User: What surface does this 85-residue minibinder cover on its target, a ketoreductase (KR) domain-containing protein?

Target: MIPLTTIKAANAALSTRLPSPICVFLGGTTGIGYFTLQKLVASTVSPKVYYIGRTPANAEVVQKRLEEINPKGTYIFVQCDILVIKNINKACEEILQKEKEINILWLSAGMFRIGFPDTPDGLNFMAAISYFAHMKFVINLLPLLKASAANGHFARVIRILAGGLEWGMDPNDLEMSKSYFFTSRLHHVTSTTVALDYLAKENPEISFIHASAGSVKTEGQDMPGVFGFLVRTILWVAGRWILTPADESGERNLFNATSEIYPASKKAEEAIALLSGEGKGEGEDVAVGLDGIKGSGCYTIHANGTAKSGKKVLLEYRETGFGKKFWEHTLSVYKRIEEGYEQEAGTA

Starting binder: MTEEEKEEELFIKYLPLTEAIIKALSTAHKKDTGEPVSKEELQIYKDVEEKLKKDPDFVVKMPKSAIMIIAEYILDVMGENDDYN

Structure prediction before any mutation:
């Protein structure tokens, strides 16, 4: 685990290194995204932040808090129900009209629910919220990230889900038609890394991260009876491993979003020359990417803060070209949905 | 066999039980809020309830990965995460 002193030192340097970042935060109104956004705003001079959420009332609270922390920044709420792909396109178009570059695309929106109906686009709820919505933001905003990189500026995509828990997927059932509901969640964890790894190969100027969310200590509601005891037992056992104070979680995730130890692959040699060496502690040396190579551009950050090479199954996917095939499948799903919108408009 | 491979095999072994627990917790939440519960949902709820009554410590014997996923579900549902709601 990277020492908190190392994390705080790197974050304190942001006021000089990245004083005026342009950021898009999907999931910045609560939880880990909110704690991280507060730390980003506190650690920079004049940040510009688009924060995306569904609930305007929560946005008012967030707006006031961010302005309290740093009145020099600019904070723009974009209302978006991300279960509808058309809404994502509209939200991204608003940003594209206002910006020529972005430095950070932060993706932490979502929830773990069962029994929800398919989305209006006909997507499984967990597929939509965990994978398709987030990748649609990446697709739409990639030109702005590439523009930042072309100007020599910082450019990173960071997905907060379950980095390091990629257990594989059934290549013969990409839609998860034959699996248990929660294995569809595990599928989307693997899908996320496969997609980001492919995008990192296609966009070597941009840094791509899949980090584990971890869990933040929150107050829960009591539940009566035997299931209430079950809930308390689970949280008590899990609290030894996964619960982090909100302030520390914000610091650690800001480090993940902004640190130079996770460079784009195009900048790997430069980063190694500047940062690597004898006596470097954890968090001071260039991280290994998914392929086990320092600075290779796609990083999985585990719940303990460690960046490690991916499991054997992920390397096999690289060797067989599965990443490209899976990305083409992803694009075909969006194409099908968007053609559906055109048919509806054409028949009106 | 690496430690990661051993943990993965153990997690896969516990998938049906992990899913049953999450479904039972979903049903318990529905009953608490007054939402309707299907016959299938109720059967899973009763099966997990009976297992808990007979062996209340079975949960601490589950793999860490299964406990983490159940905890994530609890925190989302019980905390009423509104990034999407």
């Amino acid at each position: 685990m990277i020492p908190l002193t190392t994390i705080k030192a790197a974050n304190a340097a942001l006021s000089t290194r990245l004083p005026s970042p342009i950021c898009v935060f999907l999931g910045g109104t609560t939880g880990i995204g909110y704690f991280t956004l507060q730390k980003l705003v506190a650690s920079t001079v004049s940040p510009k932040v688009y924060y995306i959420g569904r609930t305007p009332a929560n946005a008012e609270v967030v707006q006031k808090r961010l302005e309290e922390i740093n009145p020099k920044g600019t904070y723009i709420f974009v209302q978006c129900d991300i279960l509808v792909i058309k809404n994502i396109n509209k939200a991204c178009e608003e940003i594209l009209q206002k910006e020529k570059e972005i430095n950070i695309l932060w993706l932490s929106a979502g929830m773990f629910r069962i029994g929800f109906p398919d989305t209006p686009d006909g997507l499984n709820f967990m597929a939509a919220i965990s994978y398709f919505a987030h990748m649609k933001f990446v697709i739409n905003l990639l030109p702005l990230l590439k523009a930042s990189a072309a100007n020599g500026h910082f450019a990173r995509v960071i997905r907060i889900l379950a980095g390091g828990l990629e257990w594989g997927m059934d290549p013969n059932d990409l839609e998860m038609s034959k699996s248990y509901f929660f294995t569809s969640r595990l599928h989307h964890v693997t899908s996320t890394t496969v997609a980001l790894d492919y995008l990192a190969k296609e966009n070597p100027e941009i840094s791509f991260i899949h980090a584990s969310a971890g869990s933040v200590k929150t107050e829960g509601q009591d539940m009566p009876g035997v299931f209430g005891f079950l809930v308390r037992t689970i949280l008590w056992v899990a609290g030894r491993w996964i619960l982090t104070p909100a302030d520390e979680s914000g610091e650690r995730n800001l480090f993940n979003a902004t640190s130079e130890i996770y460079p784009a692959s195009k900048k790997a040699e430069e980063a190694i020359a500047l940062l690597s060496g004898e006596g470097k502690g954890e968090g001071e040396d260039v991280a290994v990417g998914l392929d086990g190579i320092k600075g290779s551009g796609c990083y999985t950050i585990h719940a303990n803060g460690t960046a490690k090479s991916g499991k054997k199954v992920l390397l096999e996917y690289r060797e067989t070209g599965f990443g490209k095939k899976f990305w083409e499948h992803t694009l075909s799903v969006y194409k099908r949905i968007e053609e559906g919108y055109e048919q509806e408009a054409g028949t009106a | 066999m690496t430690e990661e491979e051993k943990e993965e095999e153990l997690f896969i072994k516990y998938l049906p039980l992990t899913e049953a627990i999450i479904k039972a917790l979903s049903t318990a939440h529905k009953k608490d809020t007054g939402e309707p519960v299907s016959k299938e949902e109720l059967q899973i709820y009763k099966d997990v309830e009976e297992k808990l009554k007979k062996d209340p410590d079975f949960v601490v014997k589950m793999p860490k990965s299964a406990i983490m996923i159940i905890a994530e579900y609890i925190l989302d549902v019980m905390g009423e995460n509104d990034d999407y709601n």

Advisor: A largely hydrophobic one. Binder helix 1 lies against target W167, F181 and F182, helix 2 against V226, F227 and L230, and helix 3 spans from W241 to F112. The binder's tail reaches target R54. All structures and outcomes here are computed rather than measured, and may be mistaken.

User: The first step is I21->V + D82->L. Binder I21 grazes target L230, and D82 has no lasting partner. Which direction does affinity move?

Advisor: Sharply downward, by prediction, so the starting design remains the incumbent, the best so far. The variant has no reliable modelled placement, leaving the loss unexplained.

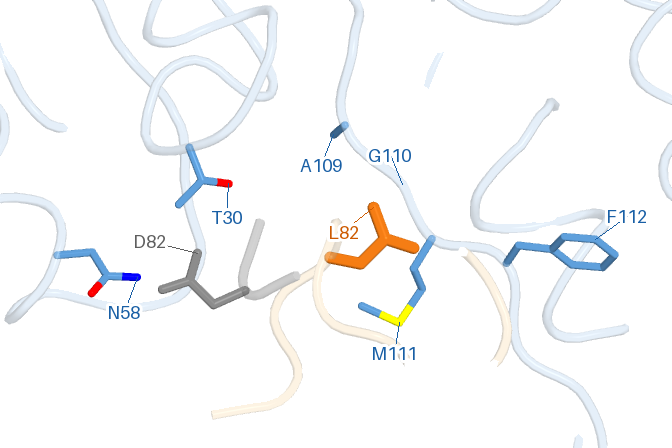
D82->L overlaid on the earlier pose near target T30, N58 and M111, with the old side chain gray, the new orange and target residues blue. These views use one predicted model apiece and draw its polar contacts as dashes; the discussion ignores those that don't recur across predictions.

User: Binder I22 touches target F112 and F181, and I67 touches V237 and W241. If the incumbent acquires I22->V + I67->M, where would binding move?

Advisor: Probably nowhere; predicted binding stays flat and the incumbent stands. V22 only brushes target I114, while M67 adds I234, so the two may offset each other.

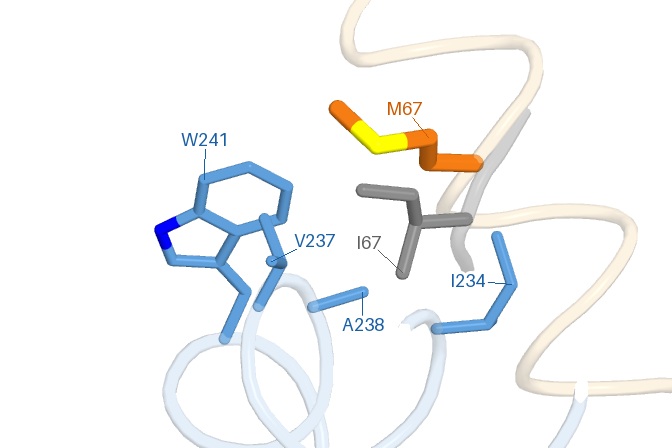
I67->M beside target I234, V237 and W241.

User: What does V60->A + E72->D do to affinity? Binder V60 skims target T233 and V237; E72 touches F112 and forms a salt bridge with R185.

Advisor: Nothing meaningful; computed affinity holds steady, and neither substitution is kept. A60 has no stable contact. The shorter D72 leaves target F112 but still pairs with R185, which may be the more useful interaction.

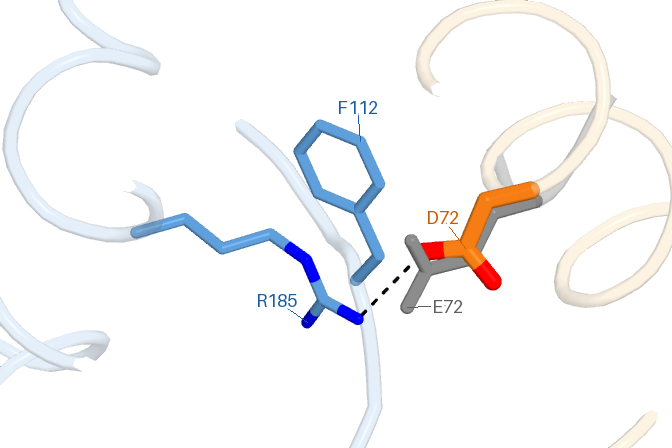
E72->D beside target F112 and R185.

User: Binder F11 rests against target W167, F182 and L186, and K64 against W241. Does F11->H + K64->N make the association less stable?

Advisor: Yes, the modelled association becomes far less stable, and the pair is dropped. No dependable pose emerges. Polar histidine may suit that greasy patch poorly, but shortening binder K64 could also matter.

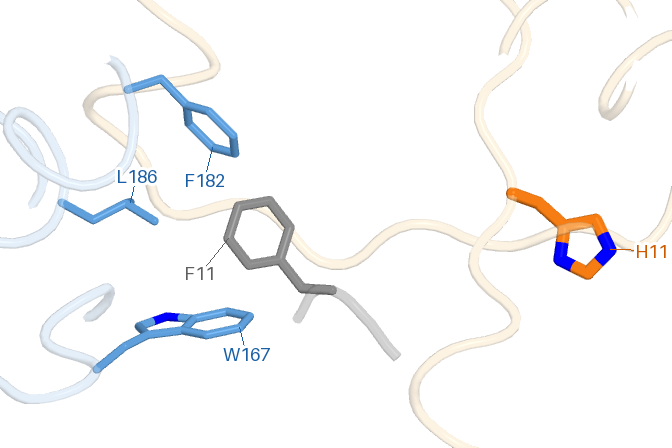
F11->H overlaid on the earlier pose, with target W167, F182 and L186.

User: Is E4->D + D83->L likely to make the binder stickier? Its E4 grazes target K311, and D83 hydrogen-bonds to T29.

Advisor: No, binding is predicted to be about unchanged, so the incumbent stays. D4 has no regular partner, L83 brushes target I32 and S108, and binder D76 loses its backbone hydrogen bond to target R113. The bond to T29 seems dispensable.

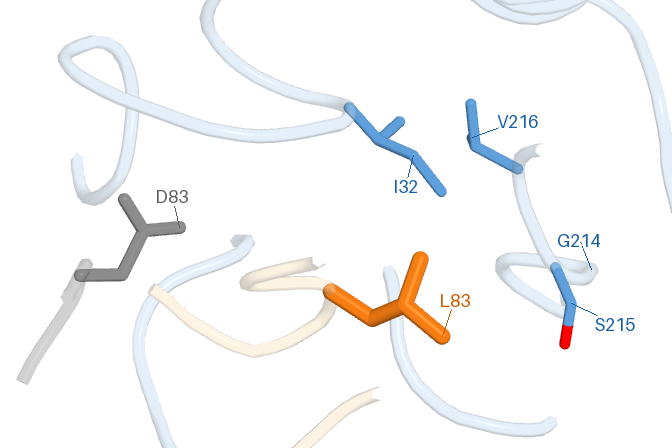
D83->L near target I32, S215 and V216, with the old binder overlaid on the new pose.

User: Would F11->I + S65->F make the binder better? F11 still meets target W167, F182 and L186, while binder S65 has no consistent contact.

Advisor: Probably not; it looks far worse in the prediction and is discarded. No trustworthy placement is found. Both steps replacing F11 fare badly, suggesting its phenyl ring matters, though neither changes it alone.

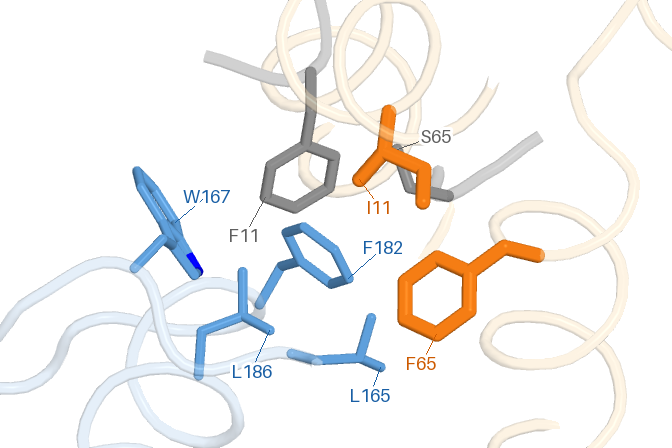
F11->I + S65->F near target L165, W167, F182 and L186.

User: Binder A28 touches target M223 and F227, and I67 touches V237 and W241. Which way does affinity move with A28->L + I67->R?

Advisor: Downward, as computed, so the incumbent holds. L28 keeps the same partners, while R67 trades target W241 for I234. A charge on this hydrophobic helix may be costly where methionine seems tolerated, although L28 could share the blame.

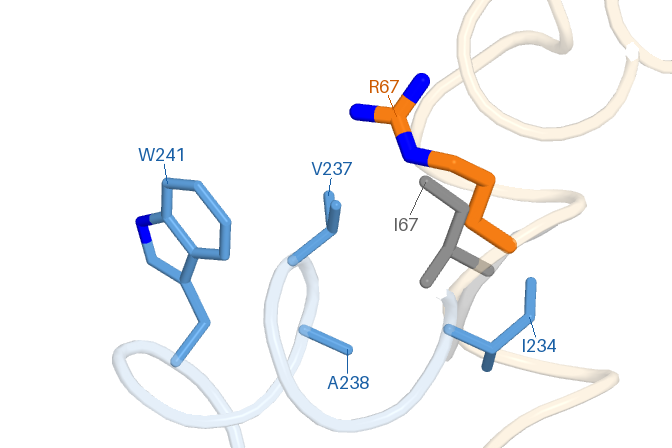
I67->R beside target I234, V237 and W241.

User: Binder L52 sits against target V226, F227 and L230, and M78 against Q221 and M223. Suppose the incumbent acquires L52->I + M78->F: where would binding go?

Advisor: Upward, the prediction says, making this the new incumbent. I52 adds target F229, and F78 keeps only M223. Binder E49 gains target V226, and P56 gains F229. The branched isoleucine may fit this ridge better, but neither substitution is tested alone.

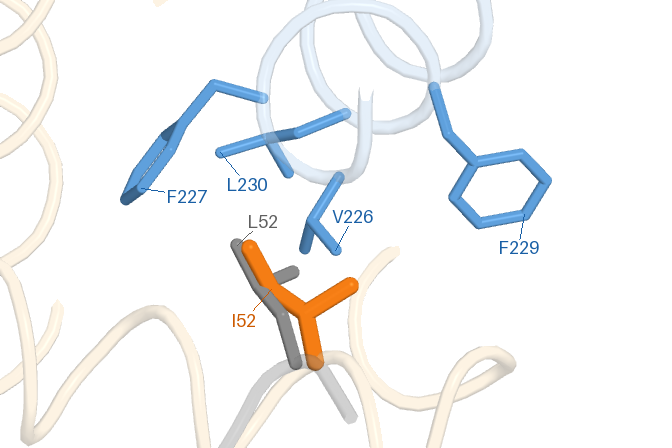
L52->I among target V226, F227, F229 and L230.

User: What does T18->S + L75->Q do to affinity? Binder T18 contacts target F182, and L75 contacts L235.

Advisor: It raises predicted affinity, and both substitutions carry forward. S18 stays on target F182, while Q75 hydrogen-bonds to S215. Binder E19 gains a hydrogen bond to the target F182 backbone, though binder D76 loses a salt bridge with R113. The new bonds plausibly outweigh that loss.

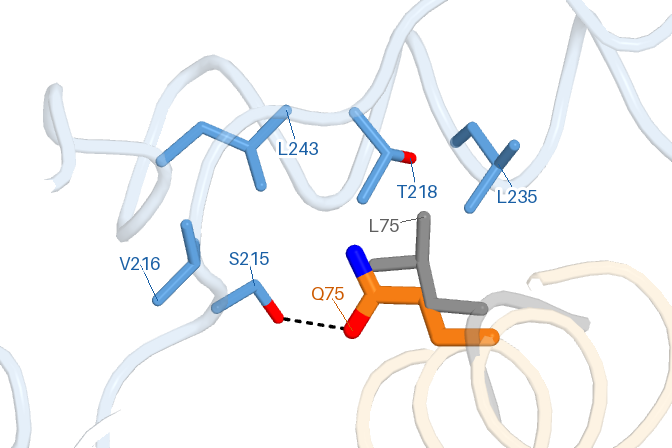
L75->Q near target S215, T218 and L235.

User: Binder L15 now touches target Y180 and T183. E19 lies against target Y180, F181 and F182, hydrogen-bonding to the backbone of the last two. Does L15->F + E19->L destabilize the association?

Advisor: Yes, it is expected to be much less stable, so the incumbent stays. F15 shifts to target F182, and L19 retains only F181. Leucine's side chain cannot make those hydrogen bonds, which likely contributes.

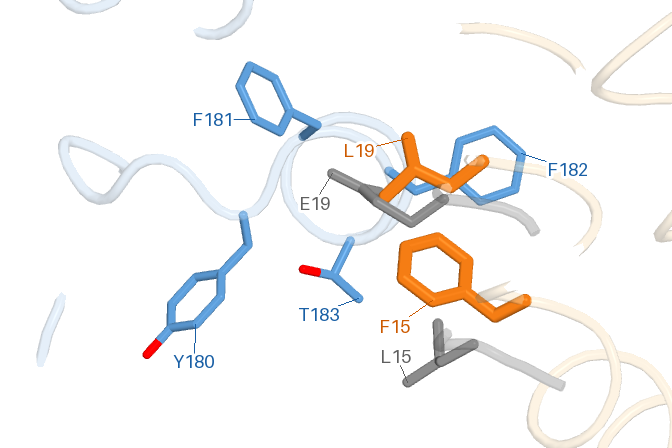
L15->F + E19->L beside target Y180, F181, F182 and T183.

User: Is S26->I + I69->Y likely to make it stickier? Binder S26 meets target I114, and I69 nestles among F112, F182, R185 and L186.

Advisor: No, it is modelled as far less sticky and is not kept. I26 adds target F112, F181 and F182, but Y69 holds only L186. Contacts along binder helix 1 rearrange, suggesting the larger side chains crowd the interface.

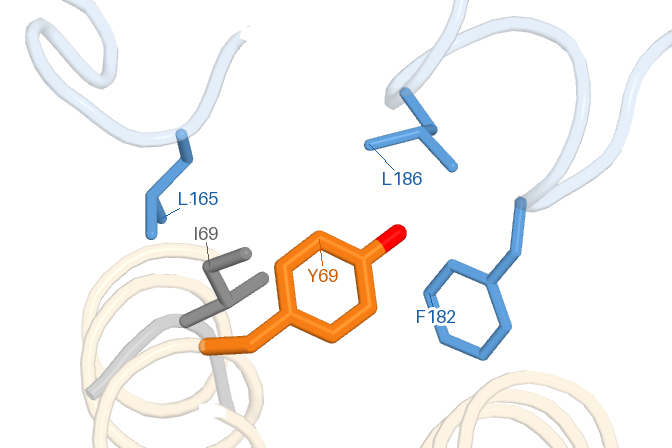
I69->Y near target L165, F182 and L186, with the old binder overlaid on the new pose.

User: Would E19->H + N85->L improve the binder? E19 bonds to the backbone of target F181 and F182. Binder N85 touches target G53, R54 and I82 and bonds to the C80 backbone.

Advisor: Probably not; it is predicted to be far worse, and the incumbent remains. H19 keeps the bond to target F182 but loses the one to F181, and L85 merely touches R54. Lost backbone bonding at either site could be responsible.

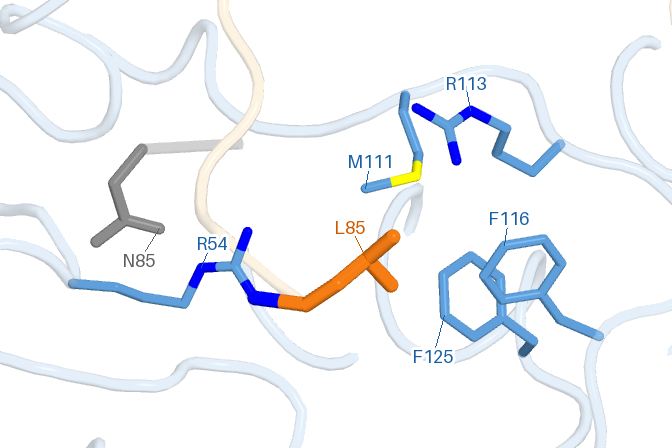
N85->L near target R54, M111 and F125, with the old binder overlaid on the new pose.

User: Binder S26 touches target I114, and A28 now touches F227. Which direction does affinity take with S26->N + A28->E?

Advisor: Upward in the prediction, so this becomes the incumbent. N26 stays on target I114, and E28 moves to M223. In the binder's tail, Y84 gains target F125 and N85 bonds to the I82 backbone. The local contacts do not explain the gain; a better-seated tail might.

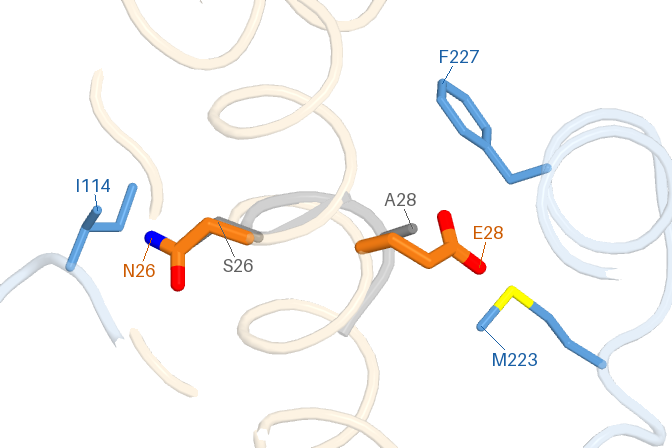
S26->N + A28->E beside target I114, M223 and F227.

User: Binder I52 meets target V226, F227, F229 and L230, and Q75 bonds to S215. If the incumbent takes I52->L + Q75->Y, where would binding move?

Advisor: Downward, by prediction, so neither is adopted. L52 loses target F229. Y75 lies against target S215, L235, I242 and L243, but without the hydrogen bond. Its broader contact apparently fails to repay the losses at the two sites.

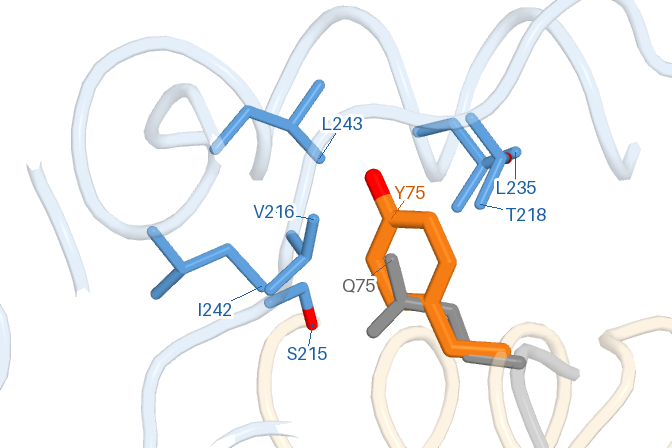
Q75->Y among target S215, L235, I242 and L243.

User: Which design is best overall?

Advisor: The one carrying T18->S + S26->N + A28->E + L52->I + L75->Q + M78->F. It is predicted to bind far better than the start, with a confidently modelled interface.

Final binder: MTEEEKEEELFIKYLPLSEAIIKALNTEHKKDTGEPVSKEELQIYKDVEEKIKKDPDFVVKMPKSAIMIIAEYIQDVFGENDDYN

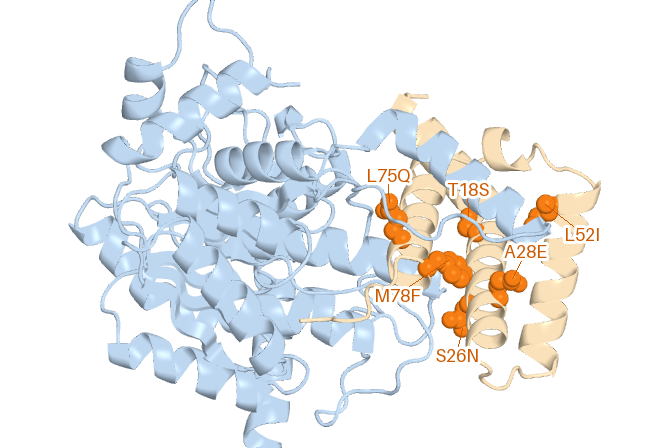
The final complex, with the target pale blue, the binder pale orange and side chains that differ from the start as orange spheres.

User: What does this target want from a binder?

Advisor: Since the substitutions come in pairs, each position's role is inferred. The predictions favor well-fitted hydrophobic side chains: binder F11 against target W167, F182 and L186, I52 on the ridge around F227, I67 beside V237 and W241, and I69 among F112, F182 and L186.

They also favor polar side chains where the target offers partners: binder E19 for the target F181 and F182 backbone, Q75 for S215, an acid at 72 for R185, and N85 for the C80 and I82 backbone, with binder Y84 bonding to target R54 and D81. Polar residues also suit binder positions 26 and 28.

They disfavor designs that replace binder F11 or E19, put arginine at 67, crowd 69 with tyrosine, or trade the hydrogen bonds at 75 and 85 for hydrophobic contact.